The starting design is a nanobody of 126 residues that sits against its target through its third complementarity-determining region, CDR3. The target is an EfeO-type cupredoxin-like domain-containing protein from an unclassified Chloroflexota bacterium, and the sequence shown may be just one domain of it.

Target: MEIGPSPVPSSTGSAALPATPATSAGAVDLVMRIDMAGFTPPDLDAPADRPIRLRIVNPDNSHHSDGGGVHGFTVPSLGVDVKVPPLTSMVITIPAAPAGEYAFYCDTCCGGKENPSMNGTLRMRA

Starting binder: QVQLQESGGGLVAAGGSLRLSCAASGNFSSINSGGWYRQAPGKERELVASINPAGTIDYADSVKGRFTISRDNAKNTVYLAMASLKPEDTAVYYCAADVQNVDIEDENGRPVFDYWGQGTQVTVSS

Structure prediction before any mutation:
């Protein structure tokens, strides 16, 4: 379980952080994979008005000819534009947003946002 | 696009102080996160200090208590105040920043930045 950064100004490795989990700091934890076949799951569900801590996993290697194995996660309505290098993951913390549906896509490969497989929806429920 | 320019480096005696500045220019609304890295000859680049979009600050253990990161959003500038400088602090210092309204971390929990400066030399004489 992950806990947000310590409020004490220190390097990420300096103090033993926490203890335990729960959705600390009010964030909701989600995970998603992006690869040449698209997003898994293609639809994310979360409660509205809470931050979302999203782990994005890219299992593709750099030998893919389309985009060099880099995949994107773009949510234009929320101002998110993140690139995930091959064979790694990233964690992003999206600030709380109102209930609604927020389209996302990958535009780095595979036809980009014009490819239905490279699109998905973040649904934030009241 | 965002361009970052460091200034304030130079030669200083041990025990002295310097203040580095990192001015951002380009097409963006605000600098939402920033960091300072350093790289000594023959060493890997290391994170020295960071500030995330929520204002949470983190420091490397080797500089805690001596260095202070801050930002001035009106001037789109990130600062690193360095005091009690030691010969071991000699390095090229790099500014990094992001304009996205999300906190982005790699799989080890370290911040990720899209934009980087060219570096400024800090030399601390004994």
């Amino acid at each position: 379980m992950e806990i947000g950064p310590s409020p004490v100004p220190s390097s990420t490795g300096s103090a033993a952080l926490p203890a335990t989990p729960a959705t600390s700091a009010g964030a909701v934890d989600l995970v998603m994979r992006i690869d040449m076949a698209g997003f898994t799951p293609p639809d994310l569900d979360a409660p509205a008005d809470r931050p979302i801590r999203l782990r994005i996993v890219n299992p593709d290697n750099s030998h893919h000819s389309d985009g060099g194995g880099v995949h994107g996660f773009t949510v234009p309505s929320l101002g998110v534009d993140v690139k995930v290098p091959p064979l790694t993951s990233m964690v992003i913390t999206i600030p709380a947003a109102p209930a609604g549906e927020y389209a996302f896509y990958c535009d780095t490969c595979c036809g980009g946002k014009e490819n239905p497989s490279m699109n998905g929806t973040l649904r934030m429920r009241a | 696009q965002v361009q970052l320019q460091e200034s304030g480096g130079g030669l200083v005696a041990a025990g002295g102080s310097l203040r580095l500045s990192c001015a951002a220019s380009g097409n963006f609304s605000s600098i939402n996160s920033g960091g300072w890295y350093r790289q000594a000859p023959g060493k890997e680049r290391e994170l020295v200090a960071s500030i995330n979009p929520a204002g949470t600050i983190d420091y490397a253990d080797s500089v805690k208590g001596r260095f202070t990161i801050s930002r001035d959003n009106a001037k789109n500038t990130v600062y690193l105040a360095m005091a009690s400088l030691k010969p071991e602090d000699t390095a090229v210092y790099y500014c990094a920043a992001d304009v996205q309204n999300v906190d982005i971390e790699d799989e080890n929990g370290r911040p990720v930045f899209d934009y980087w400066g060219q570096g400024t030399q800090v030399t601390v004489s004994s």

Residues are numbered sequentially along each chain, not by an antibody numbering scheme. All structures and binding effects here are computed from models, not measured.

CDR3 lies along two strands of the target, Gly79 to Lys83 and Ser89 to Ile94. Binder Asp103 and Glu105 make backbone-to-backbone hydrogen bonds with target Thr93 and Val91, much as neighbouring strands do in a sheet. Binder Val102 rests on target Val80, Thr93 and Ile94, binder Ile104 on target Val82 and Ile92, and binder Val112 on target Met90. Among the polar contacts, binder Gln100 lies against target Asp81 and hydrogen-bonds to its backbone, and binder Glu105 forms a salt bridge with target Arg53. Binder Glu107 hydrogen-bonds to target Thr88 while leaning on Ser89. Each step below mutates the binder, starting from the best design so far.

In step 1, swapping in p.Val112Ile is predicted to leave the nanobody a weaker binder of the target. Valine at this CDR3 position touches target Met90, and isoleucine offers the same branched, nonpolar character with one more carbon. That ought to suit a methionine, yet the variant has no reliable placement on the target. The contacts do not explain the loss, and valine stays.

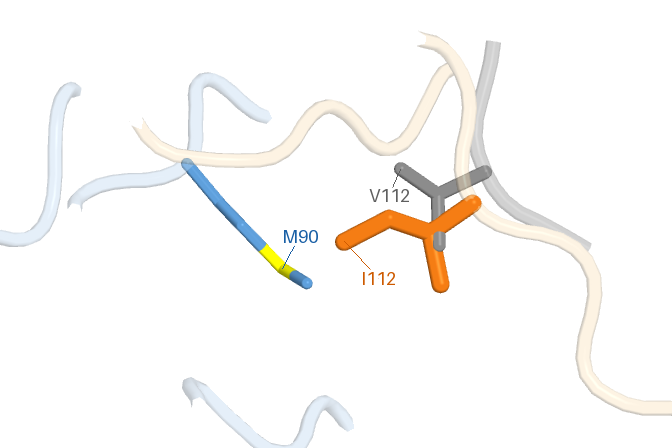
The p.Val112Ile variant laid onto the earlier pose beside target Met90, with the old side chain gray, the new one orange and target residues blue, as in all the close-ups. Here and below, any dashes link polar atoms that lie close in one sampled model; only those that persist from model to model count as bonds in the text.

Step 2 combines p.Asp103Leu and p.Glu107Tyr, and the expected effect is a looser hold on the target. Two CDR3 acids give way to larger, uncharged side chains. Leucine could in principle keep the backbone bond to target Thr93, while a tyrosine ring may be a poor substitute for glutamate beside the small, polar Thr88 and Ser89. The model settles on no clear pose, however, and neither mutation can be blamed alone.

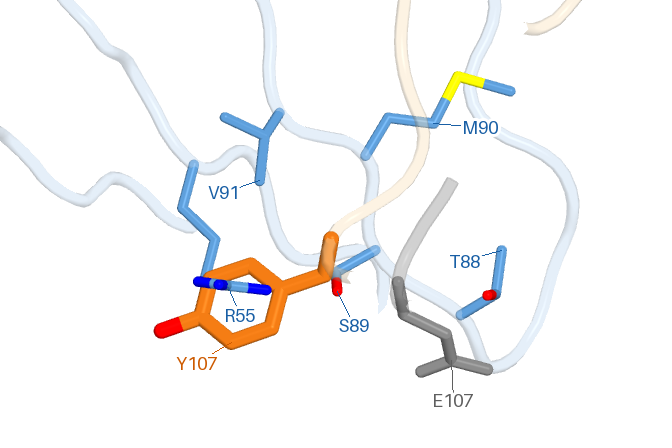
The p.Glu107Tyr side chain laid onto the earlier pose, with target Arg55, Thr88, Ser89, Met90 and Val91.

Step 3 makes p.Asp103Ala, which the modelling suggests may render the binder less potent at binding the target. Asp103 meets target Thr93 through its backbone, which alanine retains, but the placement becomes uncertain. One possible reason is that a side chain also influences the shape of the backbone that carries it, and alanine has little preference for an extended strand.

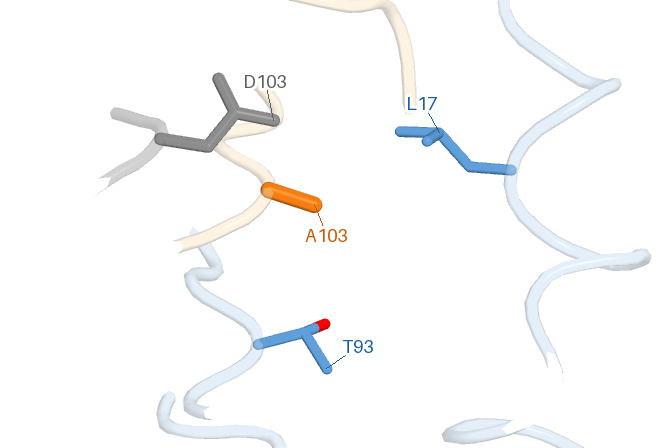
Position 103 in p.Asp103Ala, with target Leu17 and Thr93.

In step 4, introducing p.Thr56Val, p.Gln100Glu and p.Asn101Ala together gives a weaker predicted binder. Thr56, in CDR2, has no lasting contact with the target, and Asn101, in CDR3, only grazes target Gly79 and Pro95. Gln100 is more involved, since it bonds to the backbone of target Asp81. Glutamate gives up the amide hydrogen-bond donor and puts a negative charge beside that acid. This is a plausible cause, but it remains an inference, with three mutations at once and no dependable pose to inspect.

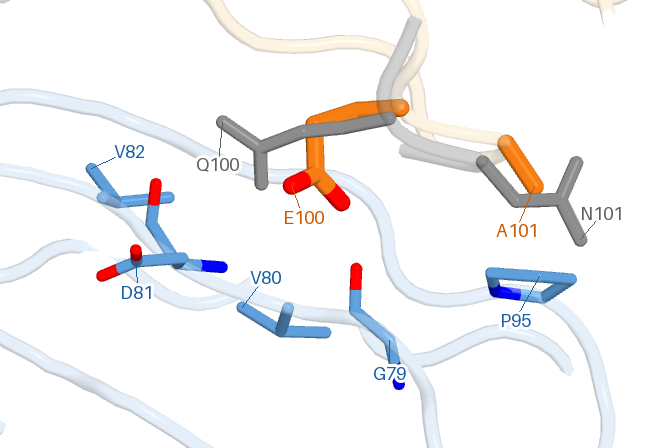
The mutations p.Gln100Glu and p.Asn101Ala laid onto the earlier pose, with target Gly79, Val80, Asp81, Val82 and Pro95.

Step 5 brings p.Ile57Val, p.Asp103Tyr and p.Glu105Leu, and the computed hold is looser. Ile57, in CDR2, makes no regular contact with the target. The other two mutations alter both residues that pair with the backbone of target Val91 and Thr93, and leucine cannot form the salt bridge to target Arg53. The variant finds no convincing position, so the share of each mutation is unknown.

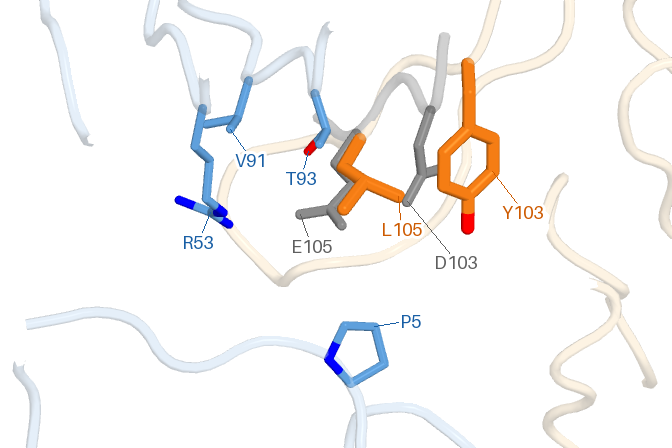
The mutations p.Glu105Leu and p.Asp103Tyr laid onto the earlier pose, with target Pro5, Arg53, Val91 and Thr93.

In step 6, p.Asn101Thr is expected to make the binder less potent. Asparagine here makes only glancing contact with target Gly79 and Pro95, so there is little to lose directly, yet the threonine variant cannot be placed with confidence. Branching next to the backbone might disturb the loop, but the contacts offer no explanation.

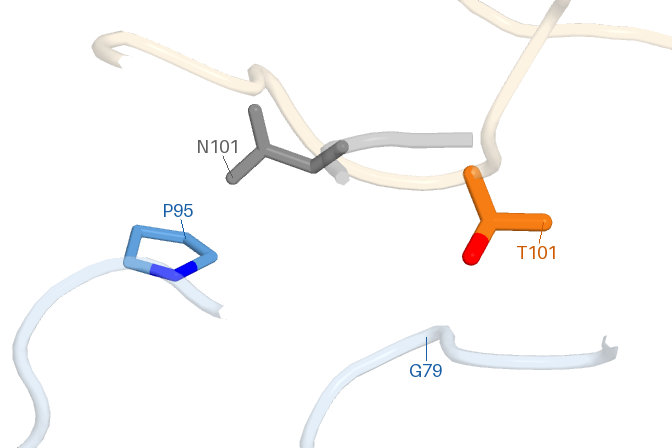
The p.Asn101Thr variant laid onto the earlier pose, with target Gly79 and Pro95.

In step 7, swapping in p.Glu105Asp leaves a weaker binder by prediction. Glu105 pairs with the backbone of target Val91 and reaches out to Arg53. Aspartate keeps the charge, but it is one carbon shorter and generally less comfortable in a strand. Either difference could account for the poorly defined pose, and charge alone appears not to be enough here.

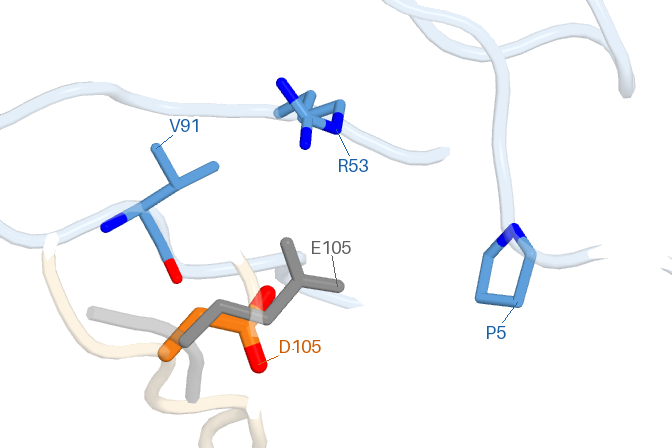
The p.Glu105Asp variant laid onto the earlier pose, with target Pro5, Arg53 and Val91.

Step 8 makes p.Asp103Arg, and the modelled hold is looser. A short acid becomes a long, flexible base at the position that bonds to the backbone of target Thr93, and no trustworthy pose emerges. Since uncharged alanine also fares worse here, the positive charge need not be the cause. The starting design remains the best design so far.

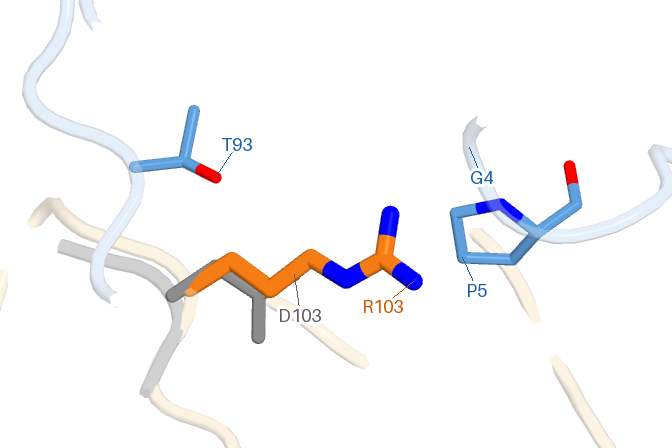
The p.Asp103Arg variant laid onto the earlier pose, with target Gly4, Pro5 and Thr93.

Step 9 introduces p.Asn32Lys, which is predicted to render the binder far more potent at binding the target. Position 32 is in CDR1, and neither asparagine nor lysine holds a steady contact with the target. The binder does shift its pose, so the effect may be indirect, perhaps through the way CDR1 supports the acidic CDR3. Direct contacts do not account for the gain. Lys32 is carried forward.

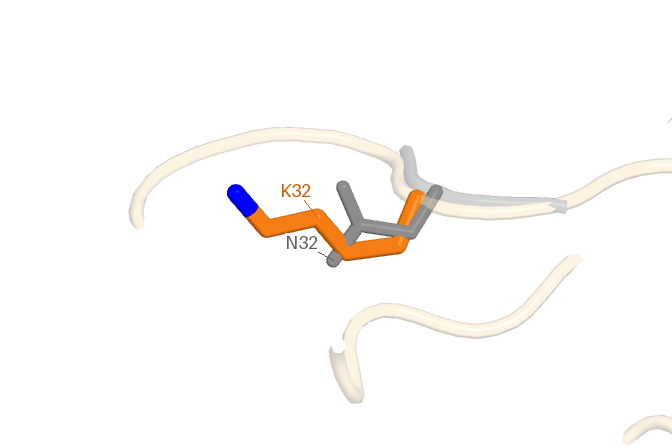
The p.Asn32Lys mutation, with no target residue near enough to be drawn.

In step 10, swapping in p.Glu105Trp is expected to leave a far weaker binder. The glutamate still bonds to the backbone of target Val91 and forms its salt bridge with Arg53. Tryptophan replaces it with a large, rigid ring system, and the model no longer locates the binder reliably. Together with the aspartate result, this suggests that both the length and the slender shape of glutamate suit the site.

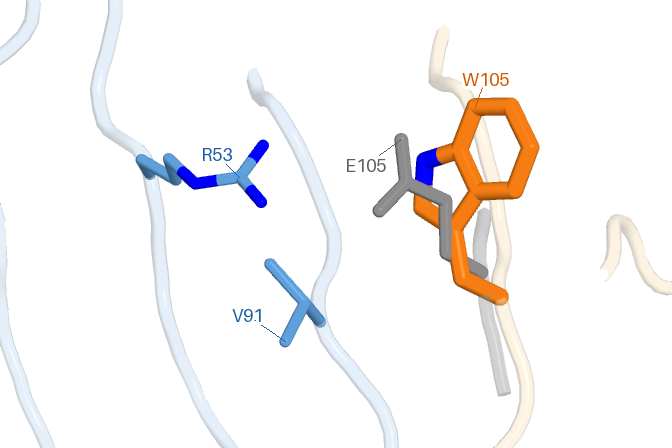
The p.Glu105Trp variant laid onto the earlier pose, with target Arg53 and Val91.

Step 11 pairs p.Asp103Ile with p.Val112Ile, and the predicted hold is far tighter. Ile103 keeps the backbone bond to target Thr93 and adds side-chain packing against Ala22, Thr23 and Thr93. Isoleucine favors extended strands, which may help explain why it is accepted where alanine and arginine are not, although those were tested without Lys32. Ile112 lies against target Met90, as valine did.

The pose shifts as well. Binder Glu107 trades its hydrogen bond to target Thr88 for a bond and close contact with Ser89, and binder Glu105 loses its salt bridge to target Arg53, so that bridge appears dispensable. Because p.Val112Ile alone is unfavorable in the starting design, its effect may depend on context, or Ile103 may outweigh it. The pair shares the credit, and both join Lys32 in the best design so far.

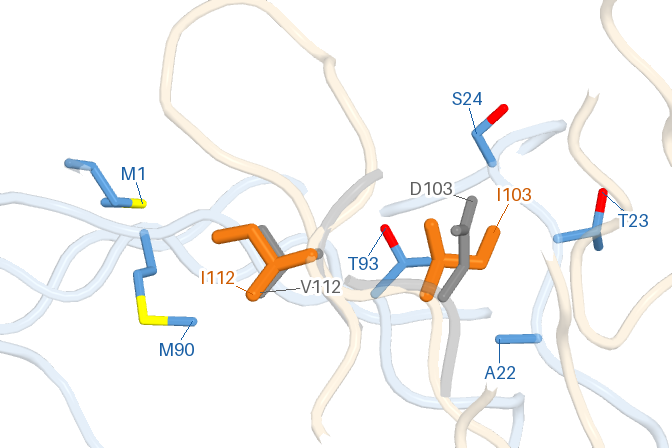
The mutations p.Asp103Ile and p.Val112Ile, with the old binder laid onto the new pose and target Met1, Ala22, Thr23, Ser24, Met90 and Thr93 drawn.

Step 12 combines p.Asn101Ser, p.Ile104Asn and p.Ile112Arg, which by prediction make the binder far less potent. Asn101 only brushes target Pro18, Thr20, Pro21, Ala22 and Pro95, but Ile104 sits against target Ile92 and Ile112 against target Met90. Putting an amide and a charge on these nonpolar surfaces probably costs hydrophobic packing. The variant has no well-defined pose, and the mutations cannot be judged separately.

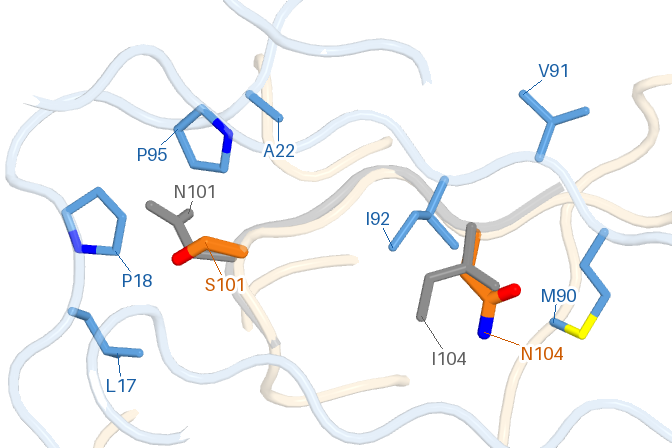
The mutations p.Asn101Ser and p.Ile104Asn laid onto the earlier pose, with target Leu17, Pro18, Ala22, Met90, Val91, Ile92 and Pro95.

In step 13, swapping in p.Asn101Met is predicted to leave an about equally good binder. Where asparagine skims the surface, methionine packs against target Ala19, Thr20 and Pro21 and gains a backbone-to-backbone hydrogen bond with Ala22. These residues belong to a stretch near the target's N-terminus that is rich in proline, alanine and serine. Such sequences are often mobile, which may be why the added contacts bring no clear benefit. Asn101 stays.

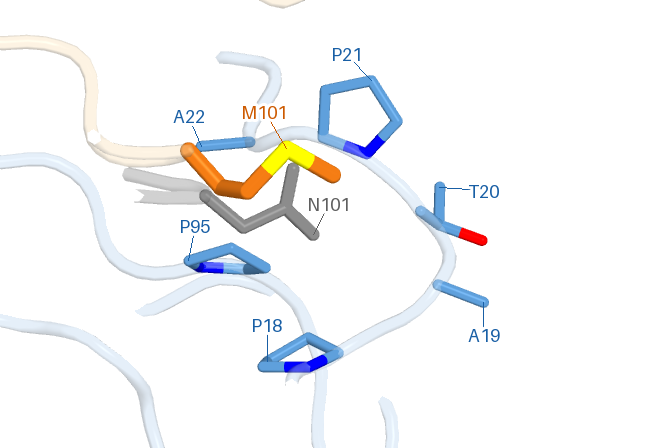
Position 101 in p.Asn101Met, with target Pro18, Ala19, Thr20, Pro21, Ala22 and Pro95.

Step 14 makes p.Thr56Arg and p.Asn101Leu, and the computed hold is neither appreciably tighter nor looser. Arginine in CDR2, like threonine before it, finds no steady partner on the target. Leu101 rests on target Pro21 and makes the same backbone bond to Ala22 as methionine. Again, closer contact with this stretch seems to earn little, and the best design so far is unchanged.

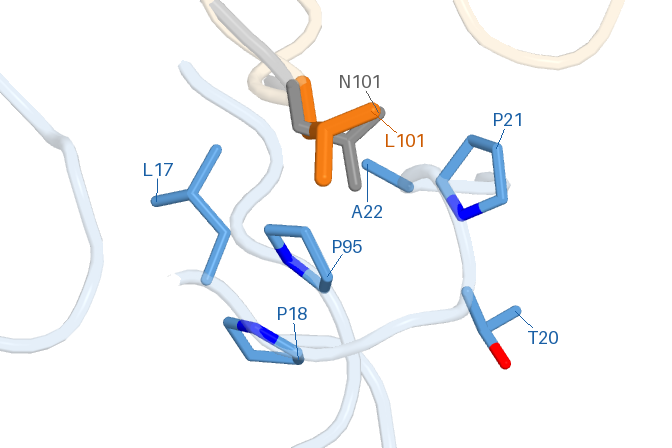
Position 101 in p.Asn101Leu, with target Leu17, Pro18, Thr20, Pro21, Ala22 and Pro95.

Step 15 takes p.Thr56Arg and p.Asn101Leu together with p.Asp114Tyr, and the modelling suggests a more potent binder. Asp114, in CDR3, makes only slight contact with target Pro7 and Asp81. Tyrosine lies against target Val82 and Lys83 and hydrogen-bonds to the backbone of Lys83, while also removing a negative charge near target Asp81. The pose shifts, and binder Ile104 regains contact with target Val82. Arg56 still has no steady contact, and Leu101 now just grazes target Thr93 and Pro95. Since step 14 tests the other two mutations without a gain, the improvement can be assigned to Tyr114, at least in their company. All three are kept.

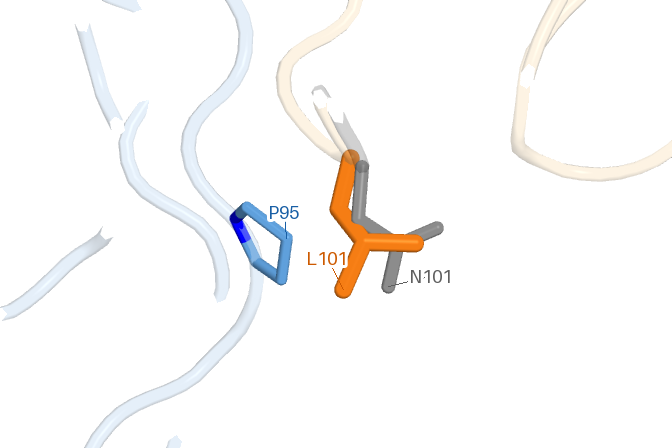
The p.Asn101Leu mutation, with the old binder laid onto the new pose and target Pro95 drawn.

The best design overall carries p.Asn32Lys, p.Thr56Arg, p.Asn101Leu, p.Asp103Ile, p.Val112Ile and p.Asp114Tyr. It is predicted to bind far better than the starting design, and its interface is modelled with confidence.

Final binder: QVQLQESGGGLVAAGGSLRLSCAASGNFSSIKSGGWYRQAPGKERELVASINPAGRIDYADSVKGRFTISRDNAKNTVYLAMASLKPEDTAVYYCAADVQLVIIEDENGRPIFYYWGQGTQVTVSS

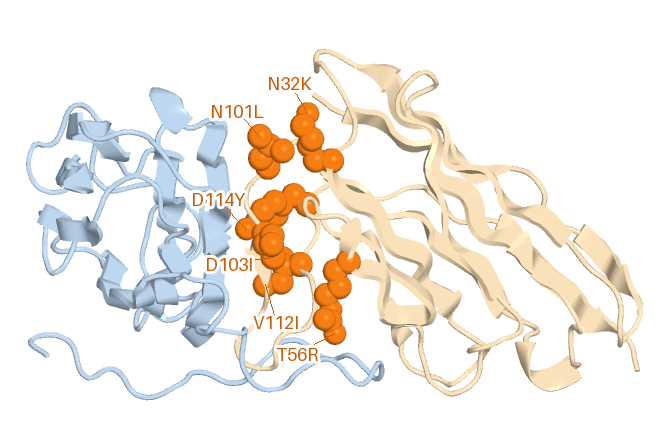
The whole final complex, with the target pale blue, the binder pale orange and the side chains that differ from the start shown as orange spheres.

For this target, the predictions favor a CDR3 that runs alongside the strand from Ser89 to Ile94, with binder positions 103 and 105 bonding to the backbone of target Thr93 and Val91. Branched, nonpolar side chains fill out the interface: binder Val102 on target Ile92 and Ile94, Ile103 on target Thr93, Ile104 on target Val82 and Ile92, and Ile112 on target Met90. Around them, the favored design keeps binder Gln100 for the backbone of target Asp81 and Glu107 for target Ser89, and it retains Glu105 even without the salt bridge. Tyrosine at binder position 114 supplies both packing and a hydrogen bond at target Val82 and Lys83, and lysine at position 32 helps for reasons the contacts do not reveal.

The predictions argue against aspartate or tryptophan at binder position 105, and, in the starting design, against alanine or arginine at 103 and threonine at 101. Evidence from combined mutations also cautions, less firmly, against polar or charged residues at 104 and 112 and an acid at 100. Extra contact with the target's N-terminal stretch from position 101 brings no clear predicted gain, so the two strands appear to be the more rewarding surface.